Q: What is the target, and where does the binder sit?

A: The target is a DUF4280 domain-containing protein from Planctomycetota, or possibly one domain of it. The site is mostly loops, with a short helical stretch, and the binder is a helical minibinder of 66 residues. All structures here are computed, and so is every verdict on whether binding rises, falls or holds; nothing is measured.

Q: The target sequence is: MAGNAVNSGTSTIKCSYGSAPVPFLNVENPSYMVGETPGGTIGNAIPFTNIPTFGQCMCMDNPENAAFDETGVYAPCVPVTESWIPDEPNITFQGLPVLDKATKCMCDWGGEISVETASEIGDFVS

The starting binder is: PLPPLTPAERARAERLVERYMRELEARGVSEEARARTRRDIEEALRLGQAGFLDRLERIMARHFGQ

The two are predicted to dock like this:
């Protein structure tokens, strides 16, 4: 399953401190297709747009949790993300490595963002 | 309850959101996807006001800066 391509809307991602998995989204142009929806590249790391919030952030090192503890509710996830770390960096679209099942991304609080469900389509070219 | 945003903080939030929307439009993001992104940002502003503005600026610098 590592090497299966991540595509928009169908594939899901999760954060190790997030309360729920969310769909990965590639809504930029130009894009390449994986099945019926666009595939992702490491450039698709824009918070909210490509990486929706993971609900609440359950990381106790997140300083917003101290501010939100008044109700017993964790702070909302704000995925202040770094670049995706590609699994197969030589497989690219327009010079950017593509995303697959094994691709990872880190947030500012050290949360690991990973692929929960990828497509059934390999990410190799030619 | 969180204190309300000051007029300066509201103006800062509006400028950041409008820049975010411009950057998305330049990347070919559809009106529907931009509206969804705006709603999500505005919900996060409502929930985590002062700390969120600093994070939003970091997002802008990292992903749209330069």
């Amino acid at each position: 399953m590592a090497g299966n391509a991540v595509n928009s809307g169908t594939s899901t991602i999760k954060c190790s401190y997030g309360s729920a998995p969310v769909p990965f989204l590639n809504v930029e142009n130009p894009s390449y297709m994986v099945g019926e929806t666009p595939g992702g590249t490491i450039g698709n790391a824009i918070p909210f747009t490509n990486i929706p919030t993971f609900g609440q952030c359950m990381c106790m090192d997140n300083p917003e949790n101290a501010a939100f503890d008044e109700t017993g509710v964790y702070a909302p996830c704000v995925p202040v993300t770094e670049s995706w770390i590609p699994d197969e960096p030589n497989i690219t679209f327009q010079g950017l490595p593509v995303l697959d099942k094994a691709t990872k991304c880190m947030c500012d609080w050290g949360g690991e963002i990973s692929v929960e469900t990828a497509s059934e389509i390999g990410d190799f070219v030619s | 309850p969180l204190p309300p945003l000051t007029p300066a903080e509201r103006a800062r939030a509006e400028r950041l959101v409008e820049r975010y929307m411009r950057e998305l439009e330049a990347r070919g993001v559809s009106e529907e996807a931009r509206a969804r992104t705006r709603r999500d940002i505005e919900e996060a502003l409502r929930l985590g006001q002062a700390g969120f503005l600093d994070r939003l600026e970091r997002i802008m610098a990292r992903h749209f800066g330069q």

The first design makes the replacements L2P and A44M. What do the old residues touch?

A: Binder Leu2 has no lasting contact, while Ala44, in helix 2, rests on target Phe48. Computed binding goes up, and this becomes the working design. Met44 keeps target Phe48 and also reaches Thr53 and Pro76, and binder Gln49 gains a hydrogen bond to that proline's backbone. Pro2 stays clear, so the likelier cause is methionine filling space that alanine cannot, though neither replacement appears alone.

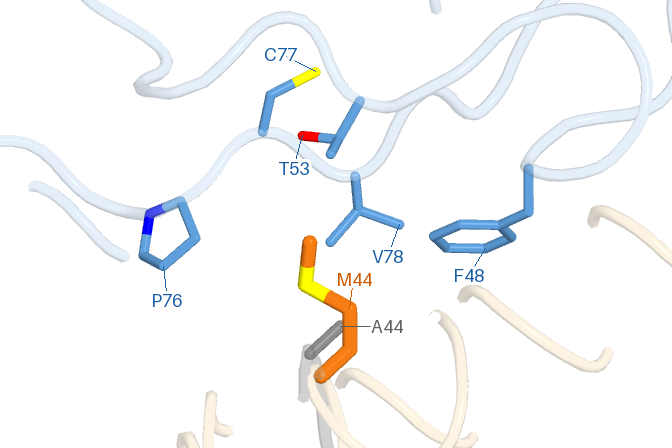
A44M with target Phe48, Thr53, Pro76 and Val78; in the close-ups, the old side chain is gray, the new one orange and the target's residues blue. Here and below, any dashes link polar atoms that lie close in one sampled model; the text counts only contacts that most of the models share.

Q: What about V29M with R62L?

A: Binder Val29 lies against target Val27 and Glu28. Binder Arg62 forms a salt bridge with target Asp108, hydrogen-bonds to the Thr81 backbone and touches Glu82. Computed binding goes down. Met29 adds target Thr49, but Leu62 retains only Glu82. Losing the arginine's polar bonds probably outweighs the added packing.

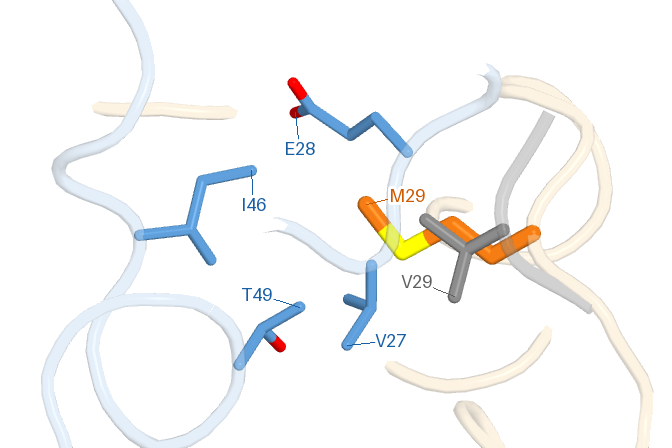
V29M with target Val27, Glu28, Ile46 and Thr49.

Q: And R27Y with R58E?

A: Binder Arg27 touches target Ile46 and shares a backbone hydrogen bond with Asn29; binder Arg58 lies on target Val80 and pairs with Asp108. The replacements send computed binding down. Tyr27 keeps Ile46, but the bonds to target Asn29 disappear. Glu58 puts a negative charge beside Asp108, probably turning attraction into repulsion.

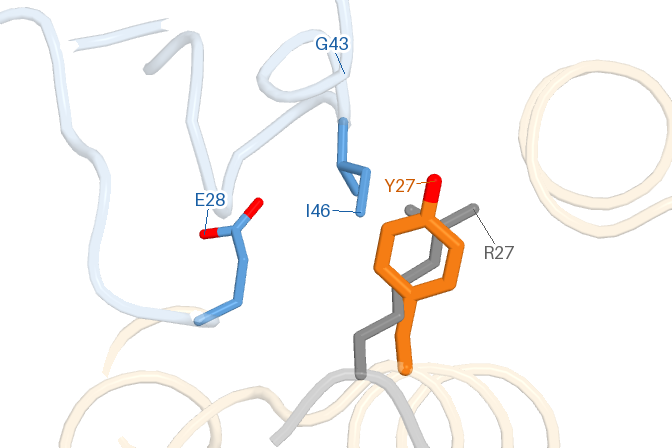
R27Y with target Glu28, Gly43 and Ile46.

Q: How do A33V and R58A fare?

A: Binder Ala33 sits on target Val27, and Arg58 again starts on target Val80 and Asp108. Computed binding goes down. Val33 keeps its contact, but Ala58 only grazes Val80, and binder Arg55 picks up a salt bridge to Asp108. The binder's nearby loop also lets go of target Asn29 and Val27. Either the lost charge or crowding by the branched valine could be responsible.

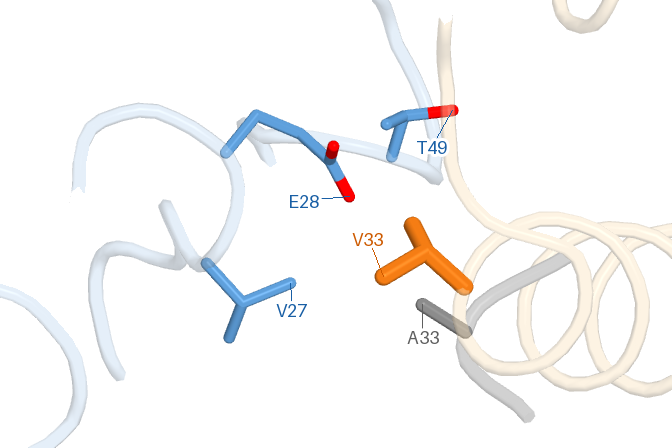
A33V with target Val27, Glu28 and Thr49.

Q: What happens with L24F and R62Q?

A: Binder Leu24, in helix 1, nestles against target Ile46 and Thr49, while Arg62 bonds to target Thr81 and Asp108. Computed binding goes down sharply, and no reliable pose emerges to show new contacts. Phenylalanine may be too bulky for the leucine's place, and glutamine cannot form a salt bridge.

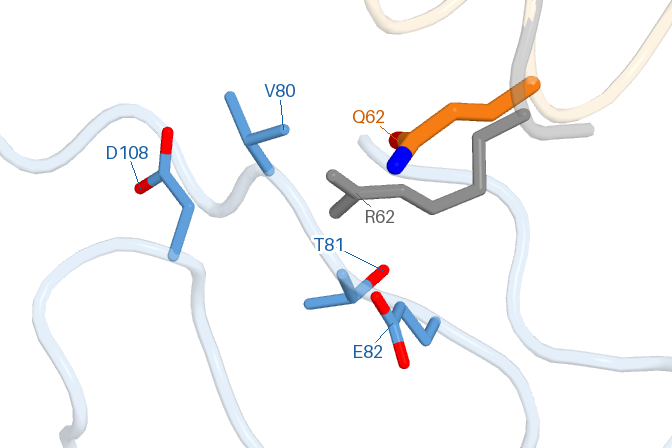
R62Q with target Val80, Thr81, Glu82 and Asp108.

Q: Suppose the replacements are I41V and R62K.

A: Binder Ile41 leans on target Phe48, and Arg62 holds target Thr81 and Asp108. Computed binding stays about level, so the working design is unchanged. Val41 still meets Phe48, while Lys62 touches target Val80 and shifts its salt bridge to Glu82. With two acidic partners nearby, a positive charge may matter more here than arginine's exact shape.

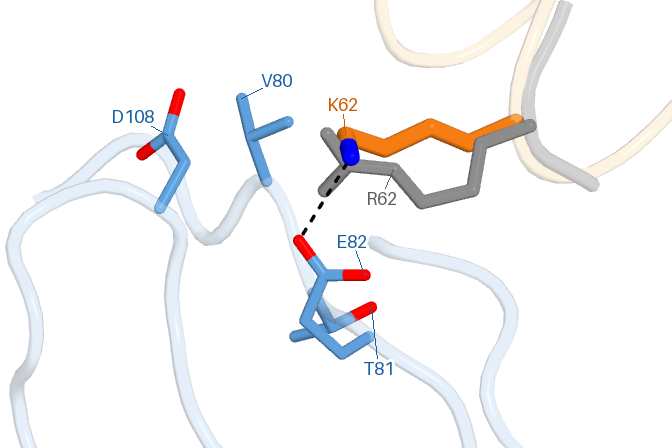
R62K with target Val80, Thr81, Glu82 and Asp108.

Q: What of I41S with G48L?

A: Binder Ile41 touches target Phe48, whereas Gly48, in helix 2, makes no consistent contact. Computed binding goes up, and the working design takes both replacements. Ser41 only brushes Phe48, but Leu48 settles against target Glu64, Phe68 and Pro76. Binder Gln49 gives up its contacts in that area, and Pro2 now meets target Ala67. The gain plausibly comes from leucine covering a largely nonpolar patch, although the serine's share is unknown.

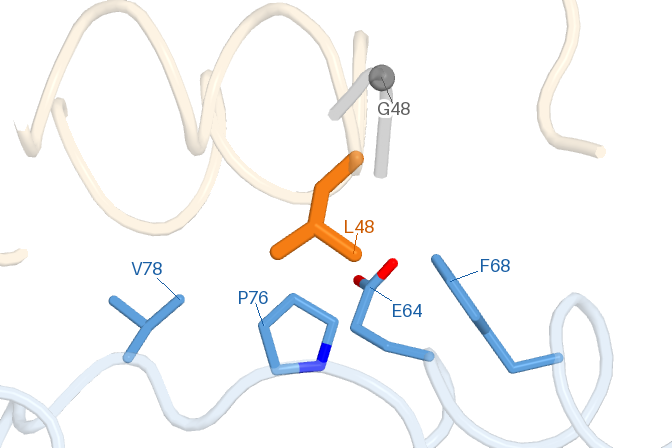
G48L with target Glu64, Phe68, Pro76 and Val78.

Q: How does a design with S41R and F64M do?

A: Binder Ser41 is at the edge of target Phe48, and binder Phe64 rests on target Ile46. Computed binding goes down steeply, with no dependable placement of the binder. A long, charged arginine may fit poorly beside Phe48, where smaller, neutral residues are tolerated, or methionine may be a poor substitute for the aromatic ring.

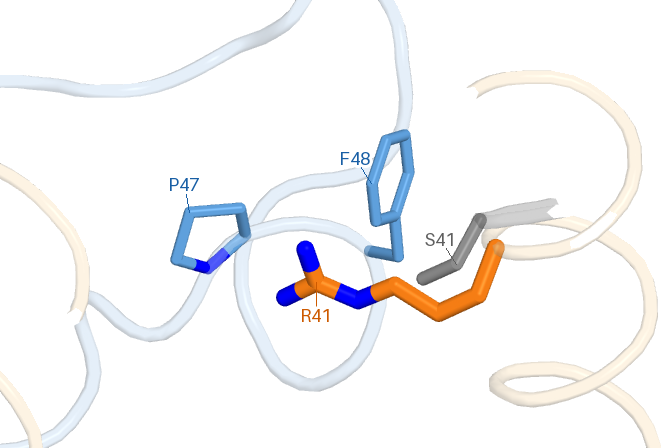
S41R, placed on the working design's pose, with target Pro47 and Phe48.

Q: And R58N with H63V?

A: Binder Arg58 touches target Val80 and pairs with Asp108. Binder His63 lies across target Ala45, Ile46 and Pro47, hydrogen-bonding to the Ala45 backbone. Down goes computed binding, by a wide margin, and the pose is uncertain. Asparagine lacks the charge and valine's side chain cannot hydrogen-bond, so both may contribute.

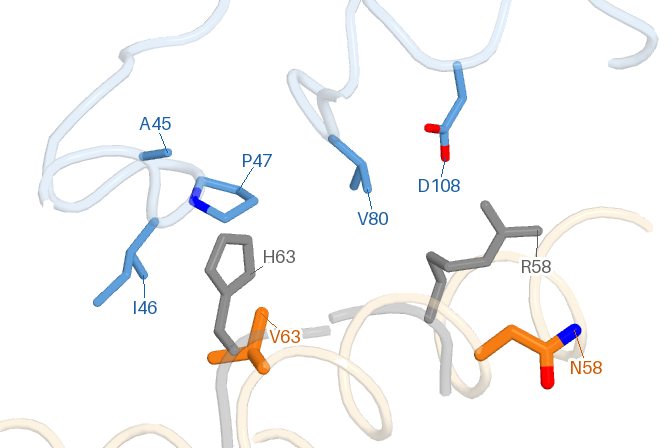
H63V and R58N, placed on the working design's pose, with target Ala45, Ile46, Pro47, Val80 and Asp108.

Q: What comes of L24E with I59L?

A: Binder Leu24 covers target Ile46 and Thr49, and Ile59 fits against target Pro47 and Val80. Computed binding goes far down, leaving no trustworthy pose. Burying glutamate against a nonpolar surface is probably costly, though leucine's different branching at 59 could also disturb the fit.

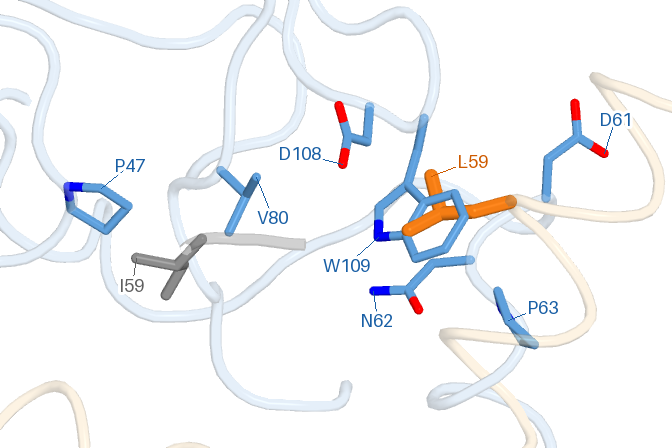
I59L, placed on the working design's pose, with target Pro47, Val80, Asp108 and Trp109.

Q: What if L24K is paired with H63V?

A: Both old binder residues touch target Ile46, with Leu24 also on Thr49 and His63 on Ala45 and Pro47. This takes computed binding down a long way, again without a settled pose. Lysine may suit the nonpolar spot no better than glutamate, but H63V also belongs to an earlier large drop, so the cause stays open.

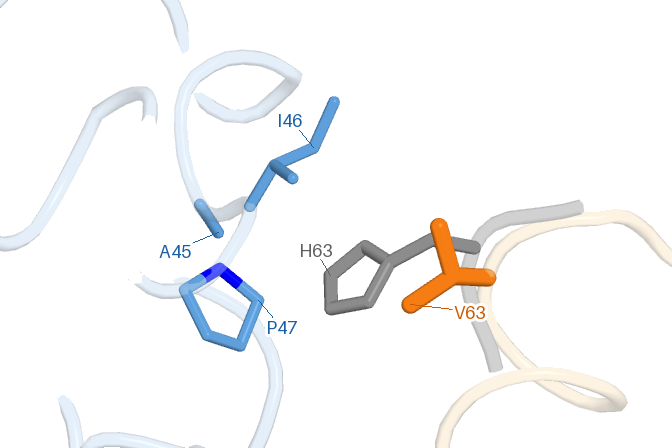
H63V, placed on the working design's pose, with target Ala45, Ile46 and Pro47.

Q: What do R36H and G51N do?

A: Binder Arg36 hydrogen-bonds to the backbone of target Phe48, and Gly51, in helix 3, scarcely reaches target Glu64. Computed binding goes up, making this the working design. His36 loses the bond and just skims Phe48, while Asn51 lies against Glu64 and binder Tyr20 gains contact with Phe48. The extra packing may help, as may removing a flexible glycine from a helix, but the contacts do not fully explain the rise.

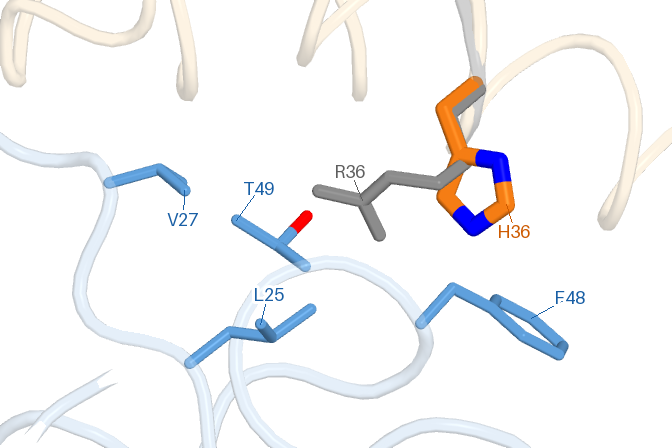
R36H with target Leu25, Val27, Phe48 and Thr49.

Q: How about P1I with R55Q?

A: Binder Pro1 hardly meets target Ala67. Binder Arg55 forms salt bridges with target Glu64 and Asp108, hydrogen-bonds to the Val78 backbone, and lies along Val78, Val80 and Trp109. Computed binding goes down heavily. Ile1 makes no lasting contact, and Gln55 keeps only its packing on Val78. Binder Asn51 gains a hydrogen bond to Glu64, but that seems a poor exchange for the arginine's charge and reach.

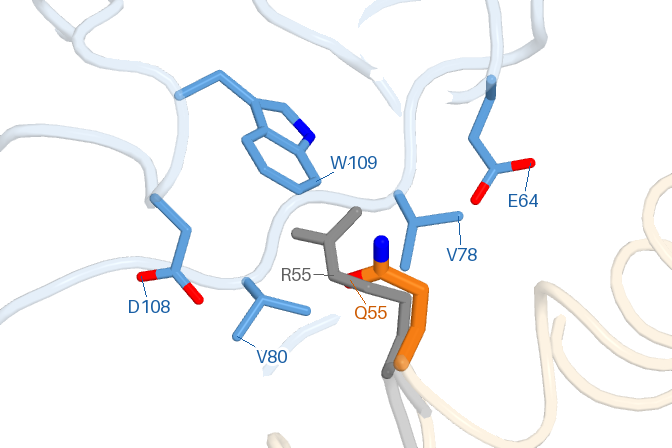
R55Q with target Glu64, Val78, Val80, Asp108 and Trp109.

Q: What follows from L24H and T37S?

A: Binder Leu24 sits on target Ile46 and Thr49; Thr37 touches target Phe48 and hydrogen-bonds to Thr49. The design brings computed binding down substantially. His24 and Ser37 both hydrogen-bond to Thr49, but they lose Ile46 and Phe48 respectively, and binder Tyr20 also leaves Phe48. Polar bonds apparently cannot make up for the nonpolar packing here.

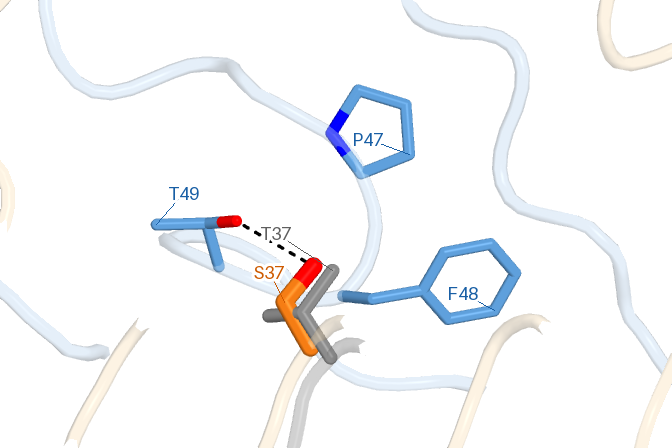
T37S with target Pro47, Phe48 and Thr49.

Q: And F52L with R62K?

A: Binder Phe52 spans target Phe48 and Val78, while Arg62 engages target Thr81 and Asp108. Computed binding goes down markedly, and the binder's position is unresolved. Since R62K is tolerated in an earlier design, suspicion falls on the smaller Leu52 failing to fill the ring's space, although the surrounding sequence now differs.

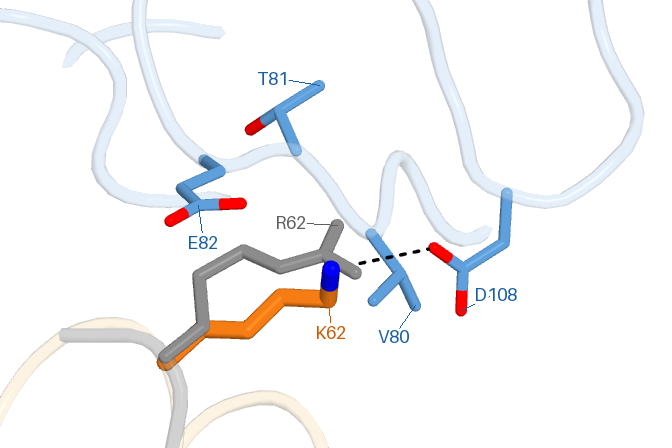
R62K with target Val80, Thr81, Glu82 and Asp108.

Q: What about Y20M with R27A?

A: Binder Tyr20 lies on target Ile46 and Phe48 and hydrogen-bonds to the Pro47 backbone; Arg27 now only grazes target Glu28 and Ile46. There is a large move down in computed binding, with no credible pose. Methionine lacks both tyrosine's ring and its hydroxyl, which makes Y20M the likelier cause.

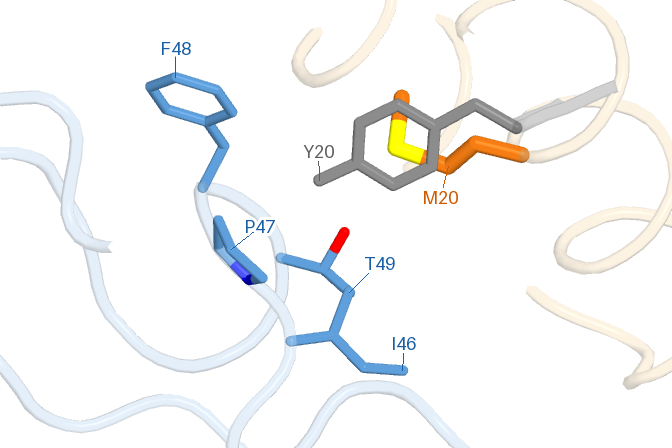
Y20M, placed on the working design's pose, with target Ile46, Pro47, Phe48 and Thr49.

Q: Which design comes out best overall?

A: The one carrying L2P, R36H, I41S, A44M, G48L and G51N. Its computed binding is far above the start's, and its interface is predicted with confidence. Its sequence is: PPPPLTPAERARAERLVERYMRELEARGVSEEARAHTRRDSEEMLRLLQANFLDRLERIMARHFGQ

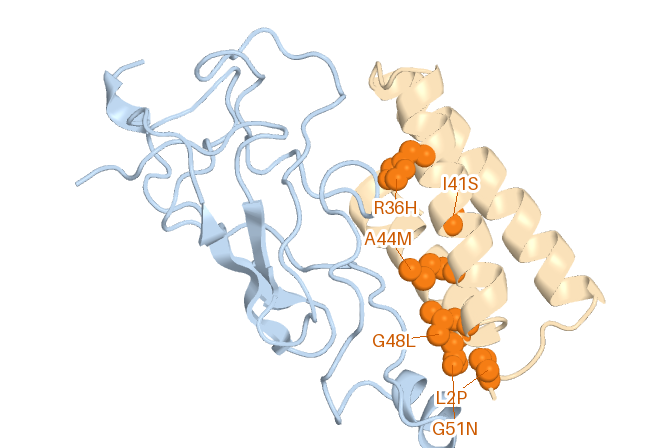
The whole final complex, with the target pale blue, the binder pale orange and side chains that differ from the start as orange spheres.

Q: What does this target want from a binder?

A: The predictions favor close, largely nonpolar packing over target Ile46, Pro47, Phe48 and Thr49. The binder supplies aromatic rings at Tyr20, Phe52 and Phe64, aliphatic chains at Leu24 and Ile59, and packing combined with hydrogen bonds at Thr37 and His63. Larger hydrophobic side chains at binder positions 44 and 48, here methionine and leucine, extend that cover to target Pro76 and Phe68, while Asn51 adds contact with target Glu64.

They also favor positive charge along helix 3, facing target Glu64, Glu82 and Asp108: arginine at binder positions 55 and 58, and arginine or possibly lysine at 62.

Designs fare worse in the predictions when they remove or reverse those charges, replace the aromatic rings or His63, put charged or ring-bearing residues at 24, or place arginine at 41. Because the replacements come in pairs, these preferences for individual positions remain inferences.